# Mutations in a helical minibinder against a calponin-homology domain

The binder covers a largely helical surface of its target, a calponin-homology (CH) domain-containing protein from Euteleostomi. Tryptophans and aliphatic side chains make up much of this surface, with polar residues and loops around them. The 64-residue minibinder lays two helices across it.

Target sequence: MTQEEEWDRDLLLDPAWEKQQRKTFTAWCNSHLRKAGTQIENIEEDFRNGLKLMLLLEVISGERLPKPDRGKMRFHKIANVNKALDYIASKGVKLVSIGAEEIVDGNVKMTLGMIWTIILRFAIQDISVEGNSNATMLNS

Starting binder: EEEERKKKEELRRLAEELKEKAEIFLSWYLSEPTEEKESPAYVRYMRRIFLEALALLAIILRMQ

Here is the predicted structure of the unmutated complex.
């Protein structure tokens, strides 16, 4: 195989790769959001105000997040996304380089990176941990 | 019972593999670029890891 193909980070962001990610992540998000009677259609648009993002986290965690801000200004959306990001961080997740403003602005790369992180922490980590060191809480 | 135990073990193995690959990819994807991390060989390696992680994720989600 020759080295004639040049790859960089922009190649990883080409439309085909983003489309495949969006399809998989949308299906996963909706498998949970539908339990709460809602869904998303466009992943980078429908999480911008933070409301469905906070709801998703509540559904998959079984915990409550701080009450969402009902205002419609950009500041209110940033506050809601920050509540979600703070919750994720509280679960021991490092959200390096993902800021609430990027999510509110609909940055595709950062939004998909955030969803990757959520999936790994809330859907995948528990499968791995359960198999490795799971002991009953009852001191079997 | 045997069938359920095999499925649970397979899920665990796939989840561990996915976690390892995704942590490598996301560490690179979300980090600040460096000359080494932007080299064609490094990007090619990361592309392969990403594609493998995405395939594993799809398999795991289908099994659940």
């Amino acid at each position: 195989m020759t080295q004639e193909e040049e790859w960089d980070r922009d190649l990883l962001l080409d439309p085909a790769w983003e489309k495949q990610q969006r399809k998989t992540f949308t299906a996963w998000c909706n498998s949970h959001l539908r339990k709460a009677g809602t869904q998303i259609e466009n992943i980078e648009e429908d999480f911008r105000n933070g409301l469905k993002l906070m709801l998703l986290l509540e559904v998959i965690s079984g915990e409550r997040l701080p009450k969402p801000d009902r205002g419609k200004m950009r500041f209110h959306k940033i506050a809601n996304v920050n509540k979600a990001l703070d919750y994720i961080a509280s679960k021991g997740v490092k959200l390096v380089s993902i800021g609430a403003e990027e999510i509110v602005d609909g940055n595709v790369k950062m939004t998909l990176g955030m969803i990757w992180t959520i999936i790994l922490r809330f859907a995948i980590q528990d499968i791995s941990v359960e198999g490795n060191s799971n002991a009953t809480m009852l001191n079997s | 019972e045997e069938e359920e135990r095999k499925k649970k073990e397979e899920l665990r193995r796939l989840a561990e593999e996915l976690k390892e690959k995704a942590e490598i990819f996301l560490s690179w994807y979300l980090s600040e670029p460096t000359e080494e991390k932007e080299s064609p060989a490094y990007v090619r390696y990361m592309r392969r890891i990403f594609l493998e992680a995405l395939a594993l994720l799809a398999i795991i989600l289908r099994m659940q």

All structures and effects on binding described here are computed, so however plausible they seem, none has been measured. Each design adds mutations to the baseline, the best binder up to that point, and is compared with it. Mutated positions always belong to the binder.

## E16R

E16, in the first helix, rests against target S128. Replacing it with arginine is predicted to strengthen binding, and E16R enters the baseline. R16 keeps the contact and adds a hydrogen bond to the backbone of target S128. The gain probably arises because arginine can donate a hydrogen bond to a carbonyl, which glutamate cannot.

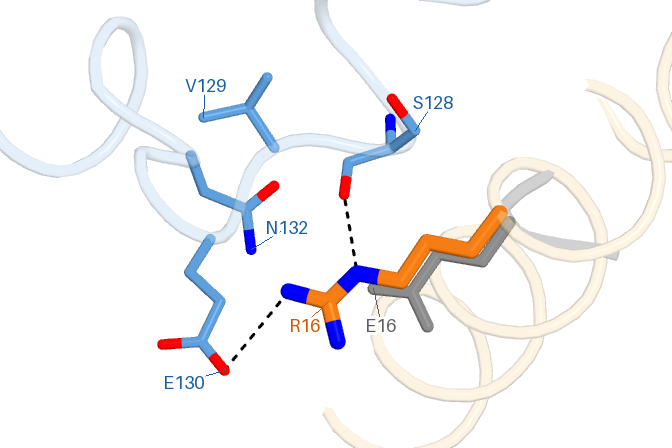
E16R is shown with the old side chain in gray, the new one in orange, and target S128, V129, E130 and N132 in blue. Each close-up shows one of several predicted models, with close polar atoms joined by dashes; only those that persist from model to model count as bonds in the text.

## L26N/L57I

L26 in the first helix contacts target W116, while L57 in the second lies against target T24, F25, W116 and I119. Predicted affinity falls sharply when both change, and the pair is dropped. The binder cannot be placed reliably, so its new contacts are unknown. A polar asparagine or a β-branched isoleucine could each disturb this hydrophobic patch.

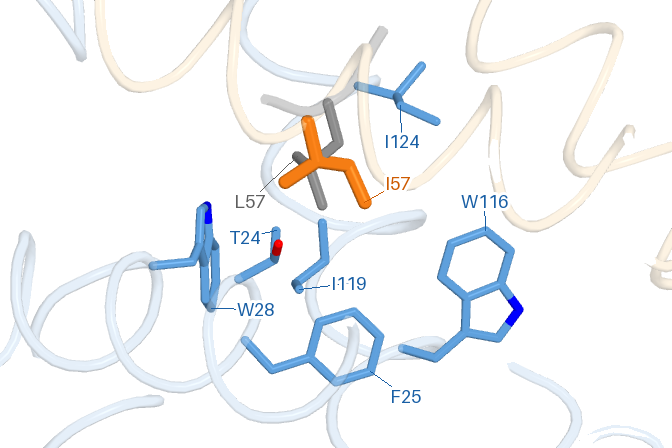
L57I is shown with target T24, F25, W116 and I119.

## L30F

L30, at the end of the first helix, touches target I98 and hydrogen-bonds through its backbone to target S97. With phenylalanine, predicted affinity is about the same, and the baseline keeps leucine. F30 instead meets target K109, M110 and G113, apparently trading one set of contacts for another of similar value.

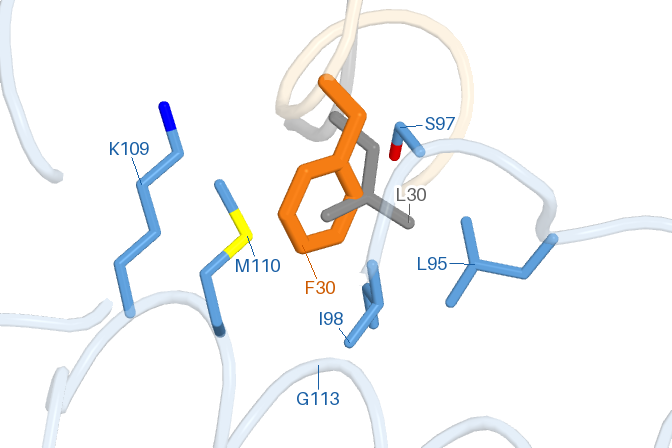
L30F is shown with target S97, I98, K109, M110 and G113.

## S31G/L54M

Loop residue S31 has no lasting contact with the target, whereas L54 touches target Q20, Q21 and W116. The pair makes little difference to predicted binding and is not retained. M54 lies against target T24 and W116, which suggests that another flexible hydrophobic side chain can fill this space.

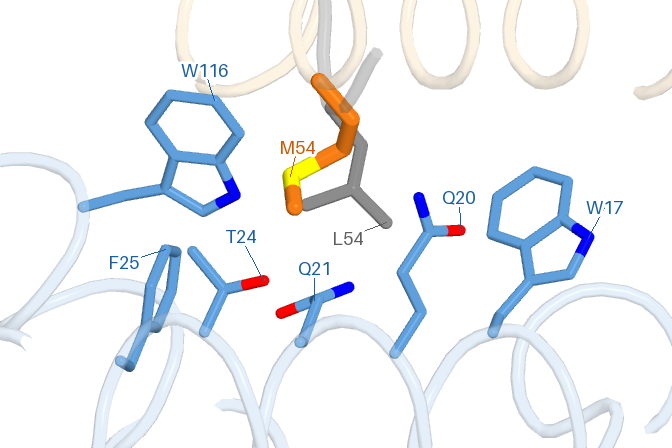
L54M is shown among target Q20, Q21, T24 and W116.

## E38D/L61Y

E38 sits in the loop without a consistent partner, and L61, late in the second helix, contacts target W28. This design is expected to be a much weaker binder and is discarded. Y61 keeps that contact and adds a hydrogen bond to the same tryptophan, while D38 grazes target R9. Elsewhere, contacts with target W17 and W116 are lost. Accommodating the tyrosine hydroxyl may shift the binder, although a cost from D38 cannot be excluded.

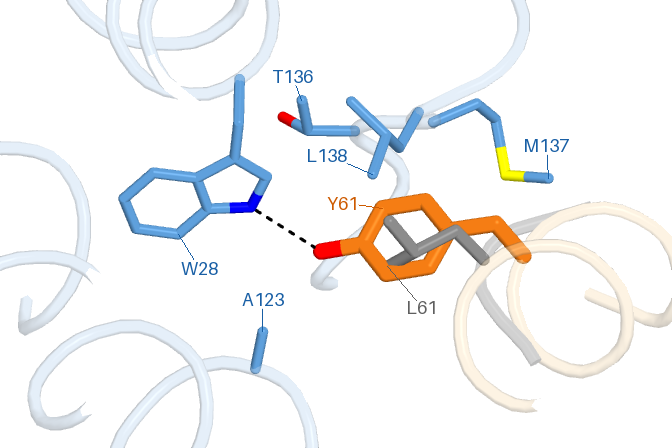
L61Y is shown near target W28 and A123, with the old binder laid onto the new pose.

## A15Q/V43F

A15 in the first helix fits against target I127 and S128, and V43 in the second meets target W7 and L11. Together the mutations are predicted to weaken binding greatly, so the baseline stands. No dependable model of the complex emerges. Both replacements are larger, making crowding at either site a possible cause.

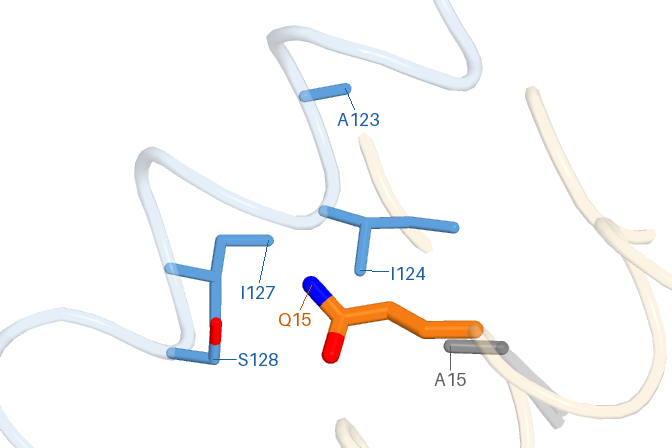
A15Q is shown with target A123, I124, I127 and S128.

## E38Q/L51K

E38 makes no persistent contact, while L51 in the second helix leans on target W17. Predicted affinity rises, and both mutations are carried forward. Q38 brushes target W7, K51 stays against target W17, and binder L54 now reaches that ring too. Lysine may suit the site by offering both a hydrocarbon stem and a positive charge to the aromatic ring. Removing the loop's negative charge could also help, and the two effects are not separated.

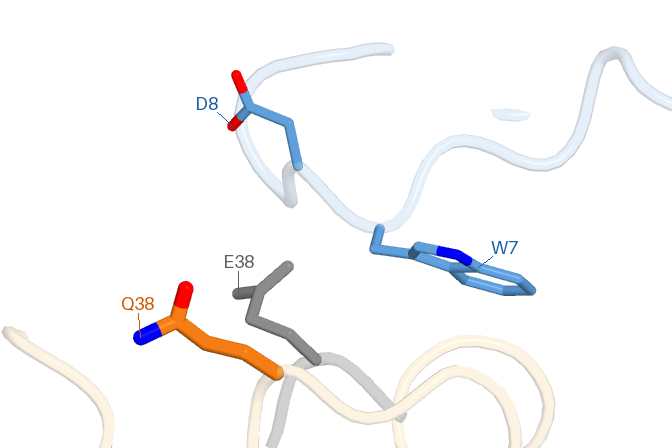
E38Q is shown beside target W7 and D8.

## P33S/K51E

Loop residue P33 contacts target R9, and K51 lies along target W17. The result is a large fall in predicted affinity, and neither mutation is kept. S33 only skims target R9, E51 has no stable partner, and binder L54 loses target W17 and Q21. Charge reversal beside the tryptophan, a more flexible loop, or both may be responsible.

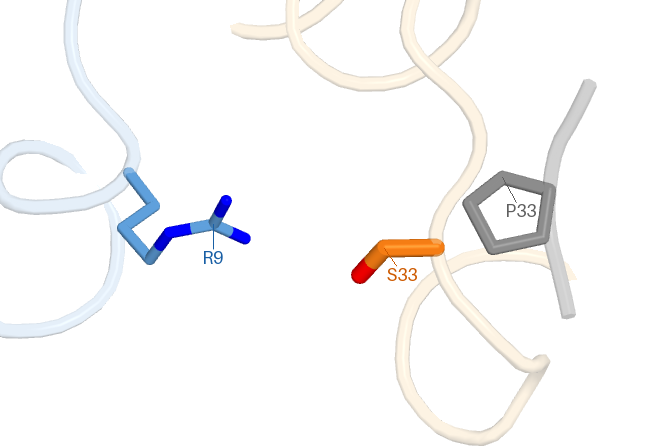
P33S is shown next to target R9.

## K51F

Here K51, the neighbor of target W17, changes alone. Phenylalanine is predicted to weaken binding, so lysine stays. F51 still touches the tryptophan, but binder W28 and S31 lose contacts with target R9, and binder L30 loses target G113. Hydrophobic contact alone thus seems insufficient at position 51, where lysine's charge or flexibility may matter.

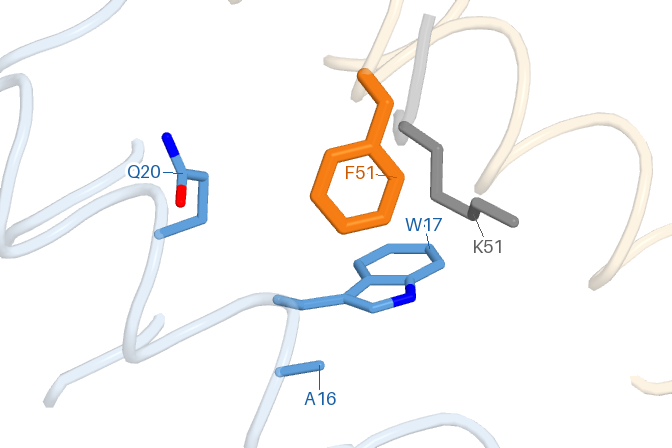
K51F is shown with target A16, W17 and Q20.

## A58I/L61F

In the second helix, A58 has no regular contact with the target and L61 touches target W28. The double mutant is expected to be a stronger binder and becomes the baseline. I58 reaches target Q20, F61 spans target T24 and W28, and binder L57 gains target I124. The larger nonpolar side chains probably fill this end of the interface more completely. F61 lacks the hydroxyl of the earlier tyrosine, but the two designs also differ in their accompanying mutations.

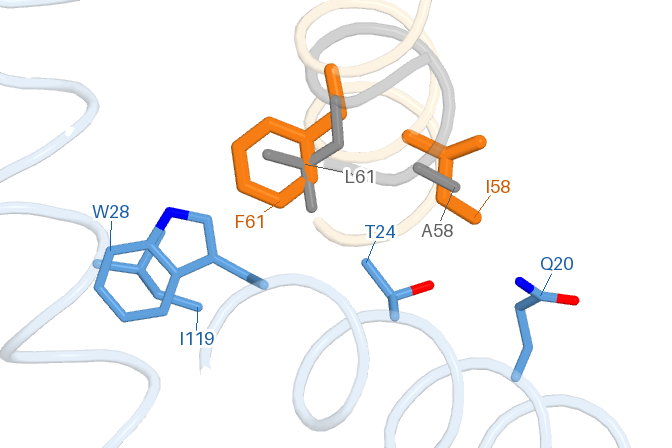
A58I and L61F are shown with target Q20, T24, W28 and I119.

## K8R

K8, early in the first helix, does not engage the target consistently. Predicted affinity holds level with arginine, and the baseline is unchanged. R8 also finds no lasting partner, as might be expected for a conservative change outside the interface.

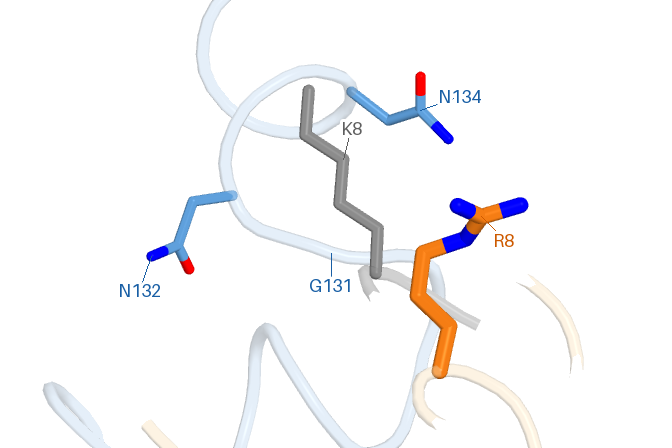
K8R is shown with target G131, N132 and N134.

## K19D

K19 in the first helix makes only glancing contact with target L120, Q125 and S128. With aspartate, predicted affinity falls, and the mutation is dropped. D19 hydrogen-bonds to target S128, but binder L18 and A22 both lose target W116. The short side chain may form its bond at the expense of the helix's hydrophobic packing.

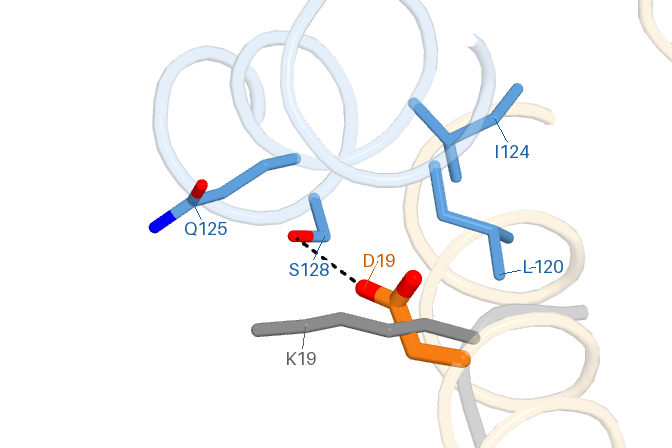
K19D is shown with target L120, I124, Q125 and S128.

## I60V/Q64L

I60 sits against target I124, and the terminal Q64 just reaches target I127. Binding is predicted to stay much the same, and the pair is not adopted. The smaller V60 nearly loses its contact, while L64 settles against target I127, so a loss and a gain may cancel.

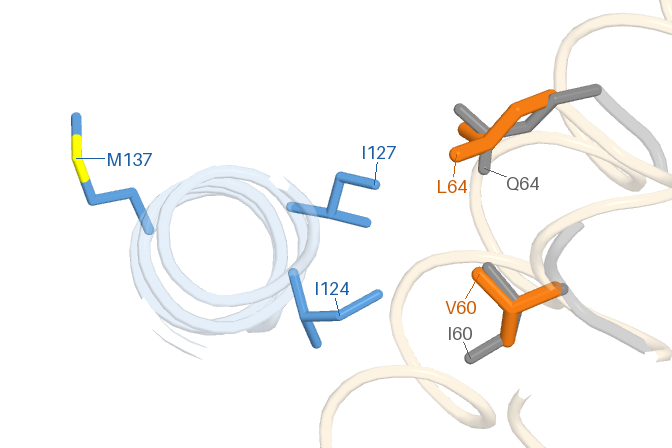
I60V and Q64L are shown with target I124, I127 and M137.

## K37S/R47M

Loop residue K37 has no steady partner, while R47 in the second helix contacts target L12 and hydrogen-bonds to its backbone. This design is expected to bind about as well as the baseline, which is retained. S37 remains unengaged and M47 only grazes target L11. The arginine's hydrogen bond appears dispensable, at least in this combination.

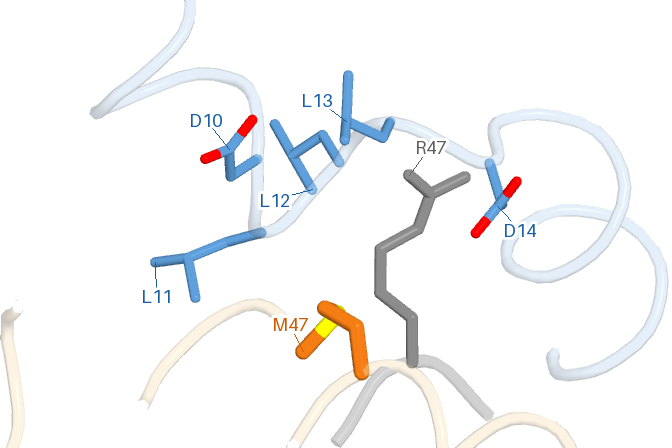
R47M is shown with target L11, L12, L13 and D14.

## L30E

L30 now touches target I98 and G113, with its backbone bonded to target S97. Glutamate is predicted to weaken binding severely and is rejected. The binder's placement becomes too uncertain to assign contacts. Since phenylalanine is tolerated here, the likely problem is a charge in a nonpolar site.

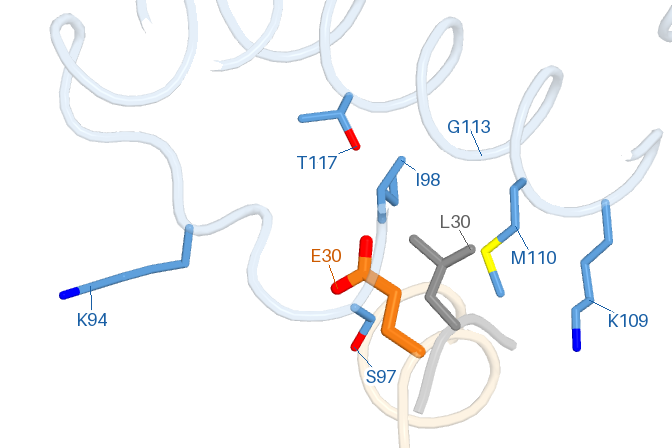
L30E is laid onto the earlier design's pose, near target S97, I98, M110 and G113.

## K19E

K19, loosely adjacent to target L120, Q125 and S128, changes to glutamate. Predicted affinity is essentially unchanged, and lysine remains. E19 hydrogen-bonds to target S128 and lies against target I124. Binder A22 again loses target W116, but binder L18 keeps it. Glutamate's extra methylene may allow the bond with less disruption than aspartate causes, so negative charge alone is unlikely to explain K19D.

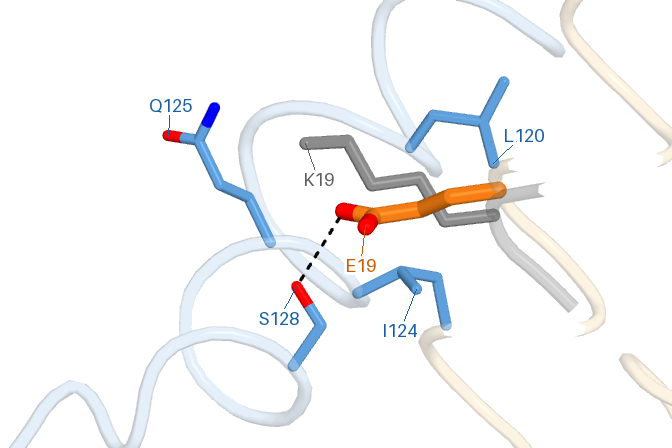
K19E is shown with target L120, I124, Q125 and S128.

## K8R/F50L

K8 lies outside the interface, whereas F50 in the second helix contacts target L13, W17, Q21 and W116. No clear change in affinity is predicted, and the baseline stays. R8 again has no regular partner, and L50 retains only target L13 and W116. As K8R is neutral alone, leucine seems to preserve the packing that matters at position 50.

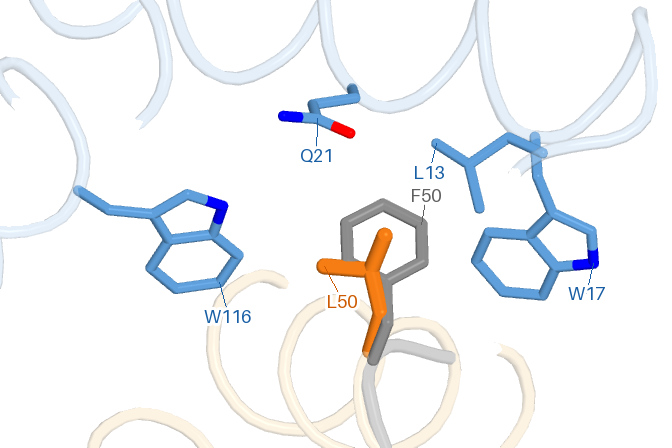
F50L is shown among target L13, W17, Q21 and W116.

## E23K/Q64L

E23 in the first helix has no sustained contact, and Q64 lightly touches target I127. Predicted binding is comparable to that of the baseline, so neither mutation is kept. K23 stays free of the target, while L64 again rests against target I127. That terminal contact brings no evident benefit in either design containing it.

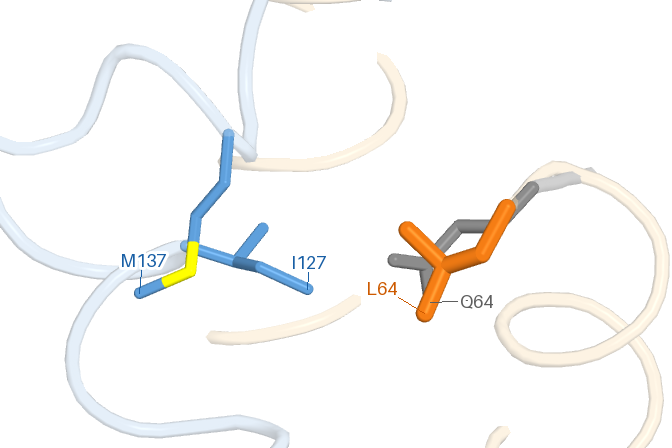
Q64L is shown beside target I127 and M137.

## V43H

V43 contacts target W7 in the baseline. Histidine leaves predicted affinity about where it was, and valine is retained. H43 makes only slight contact with target D8 and L11, and binder W28 and Y29 lose their backbone hydrogen bonds to target R9. This edge of the interface appears to tolerate some rearrangement.

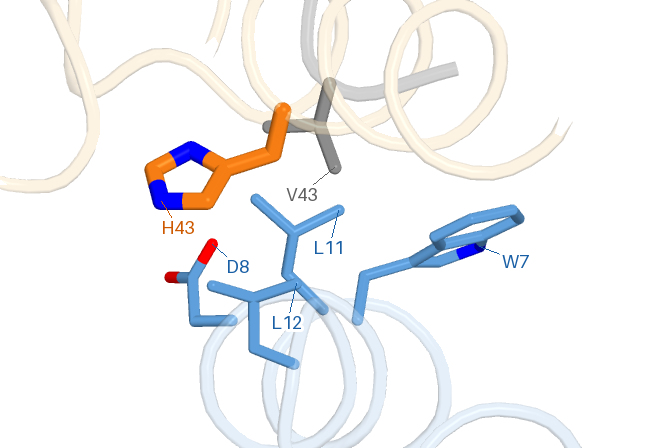
V43H is shown with target W7, D8, L11 and L12.

## E16R/E38Q/L51K/A58I/L61F

The best design overall carries these five mutations. It is expected to be a much stronger binder than the starting sequence, and its interface is modelled with confidence.

Final binder: EEEERKKKEELRRLARELKEKAEIFLSWYLSEPTEEKQSPAYVRYMRRIFKEALALLIIIFRMQ

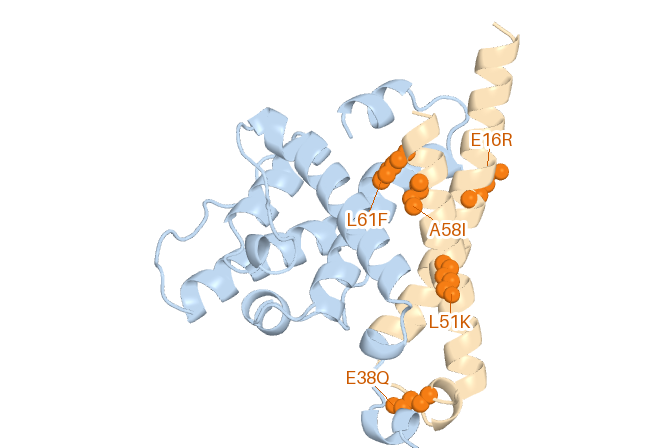
The whole final complex is shown with the target in pale blue, the binder in pale orange, and side chains that differ from the start as orange spheres.

## What the predictions favor on this target

The predictions favor a hydrophobic binder face centered on target W116, formed by binder L18, A22, L26, F50, L54 and L57. Leucine at position 50 and methionine at 54 appear acceptable. At one end of this face, position 30 needs a nonpolar side chain such as leucine or phenylalanine. At the other, I58 and F61 are favored as a pair over target Q20, T24 and W28.

Around this core, the favored residues are arginine at position 16, bonding to the backbone of target S128, and lysine at 51 against target W17, together with glutamine at 38. Binder positions 8, 23, 37, 47 and 64 appear indifferent to the changes tried.

The clearest choices to avoid are glutamate at 30, aspartate at 19 and phenylalanine at 51. L26N/L57I, A15Q/V43F, E38D/L61Y and P33S/K51E are strongly disfavored as pairs, with the share of each mutation unresolved. An added hydrogen bond is not enough by itself: the designs containing D19 and Y61 each gain one, yet they lose packing against target W116 and their predicted affinity falls.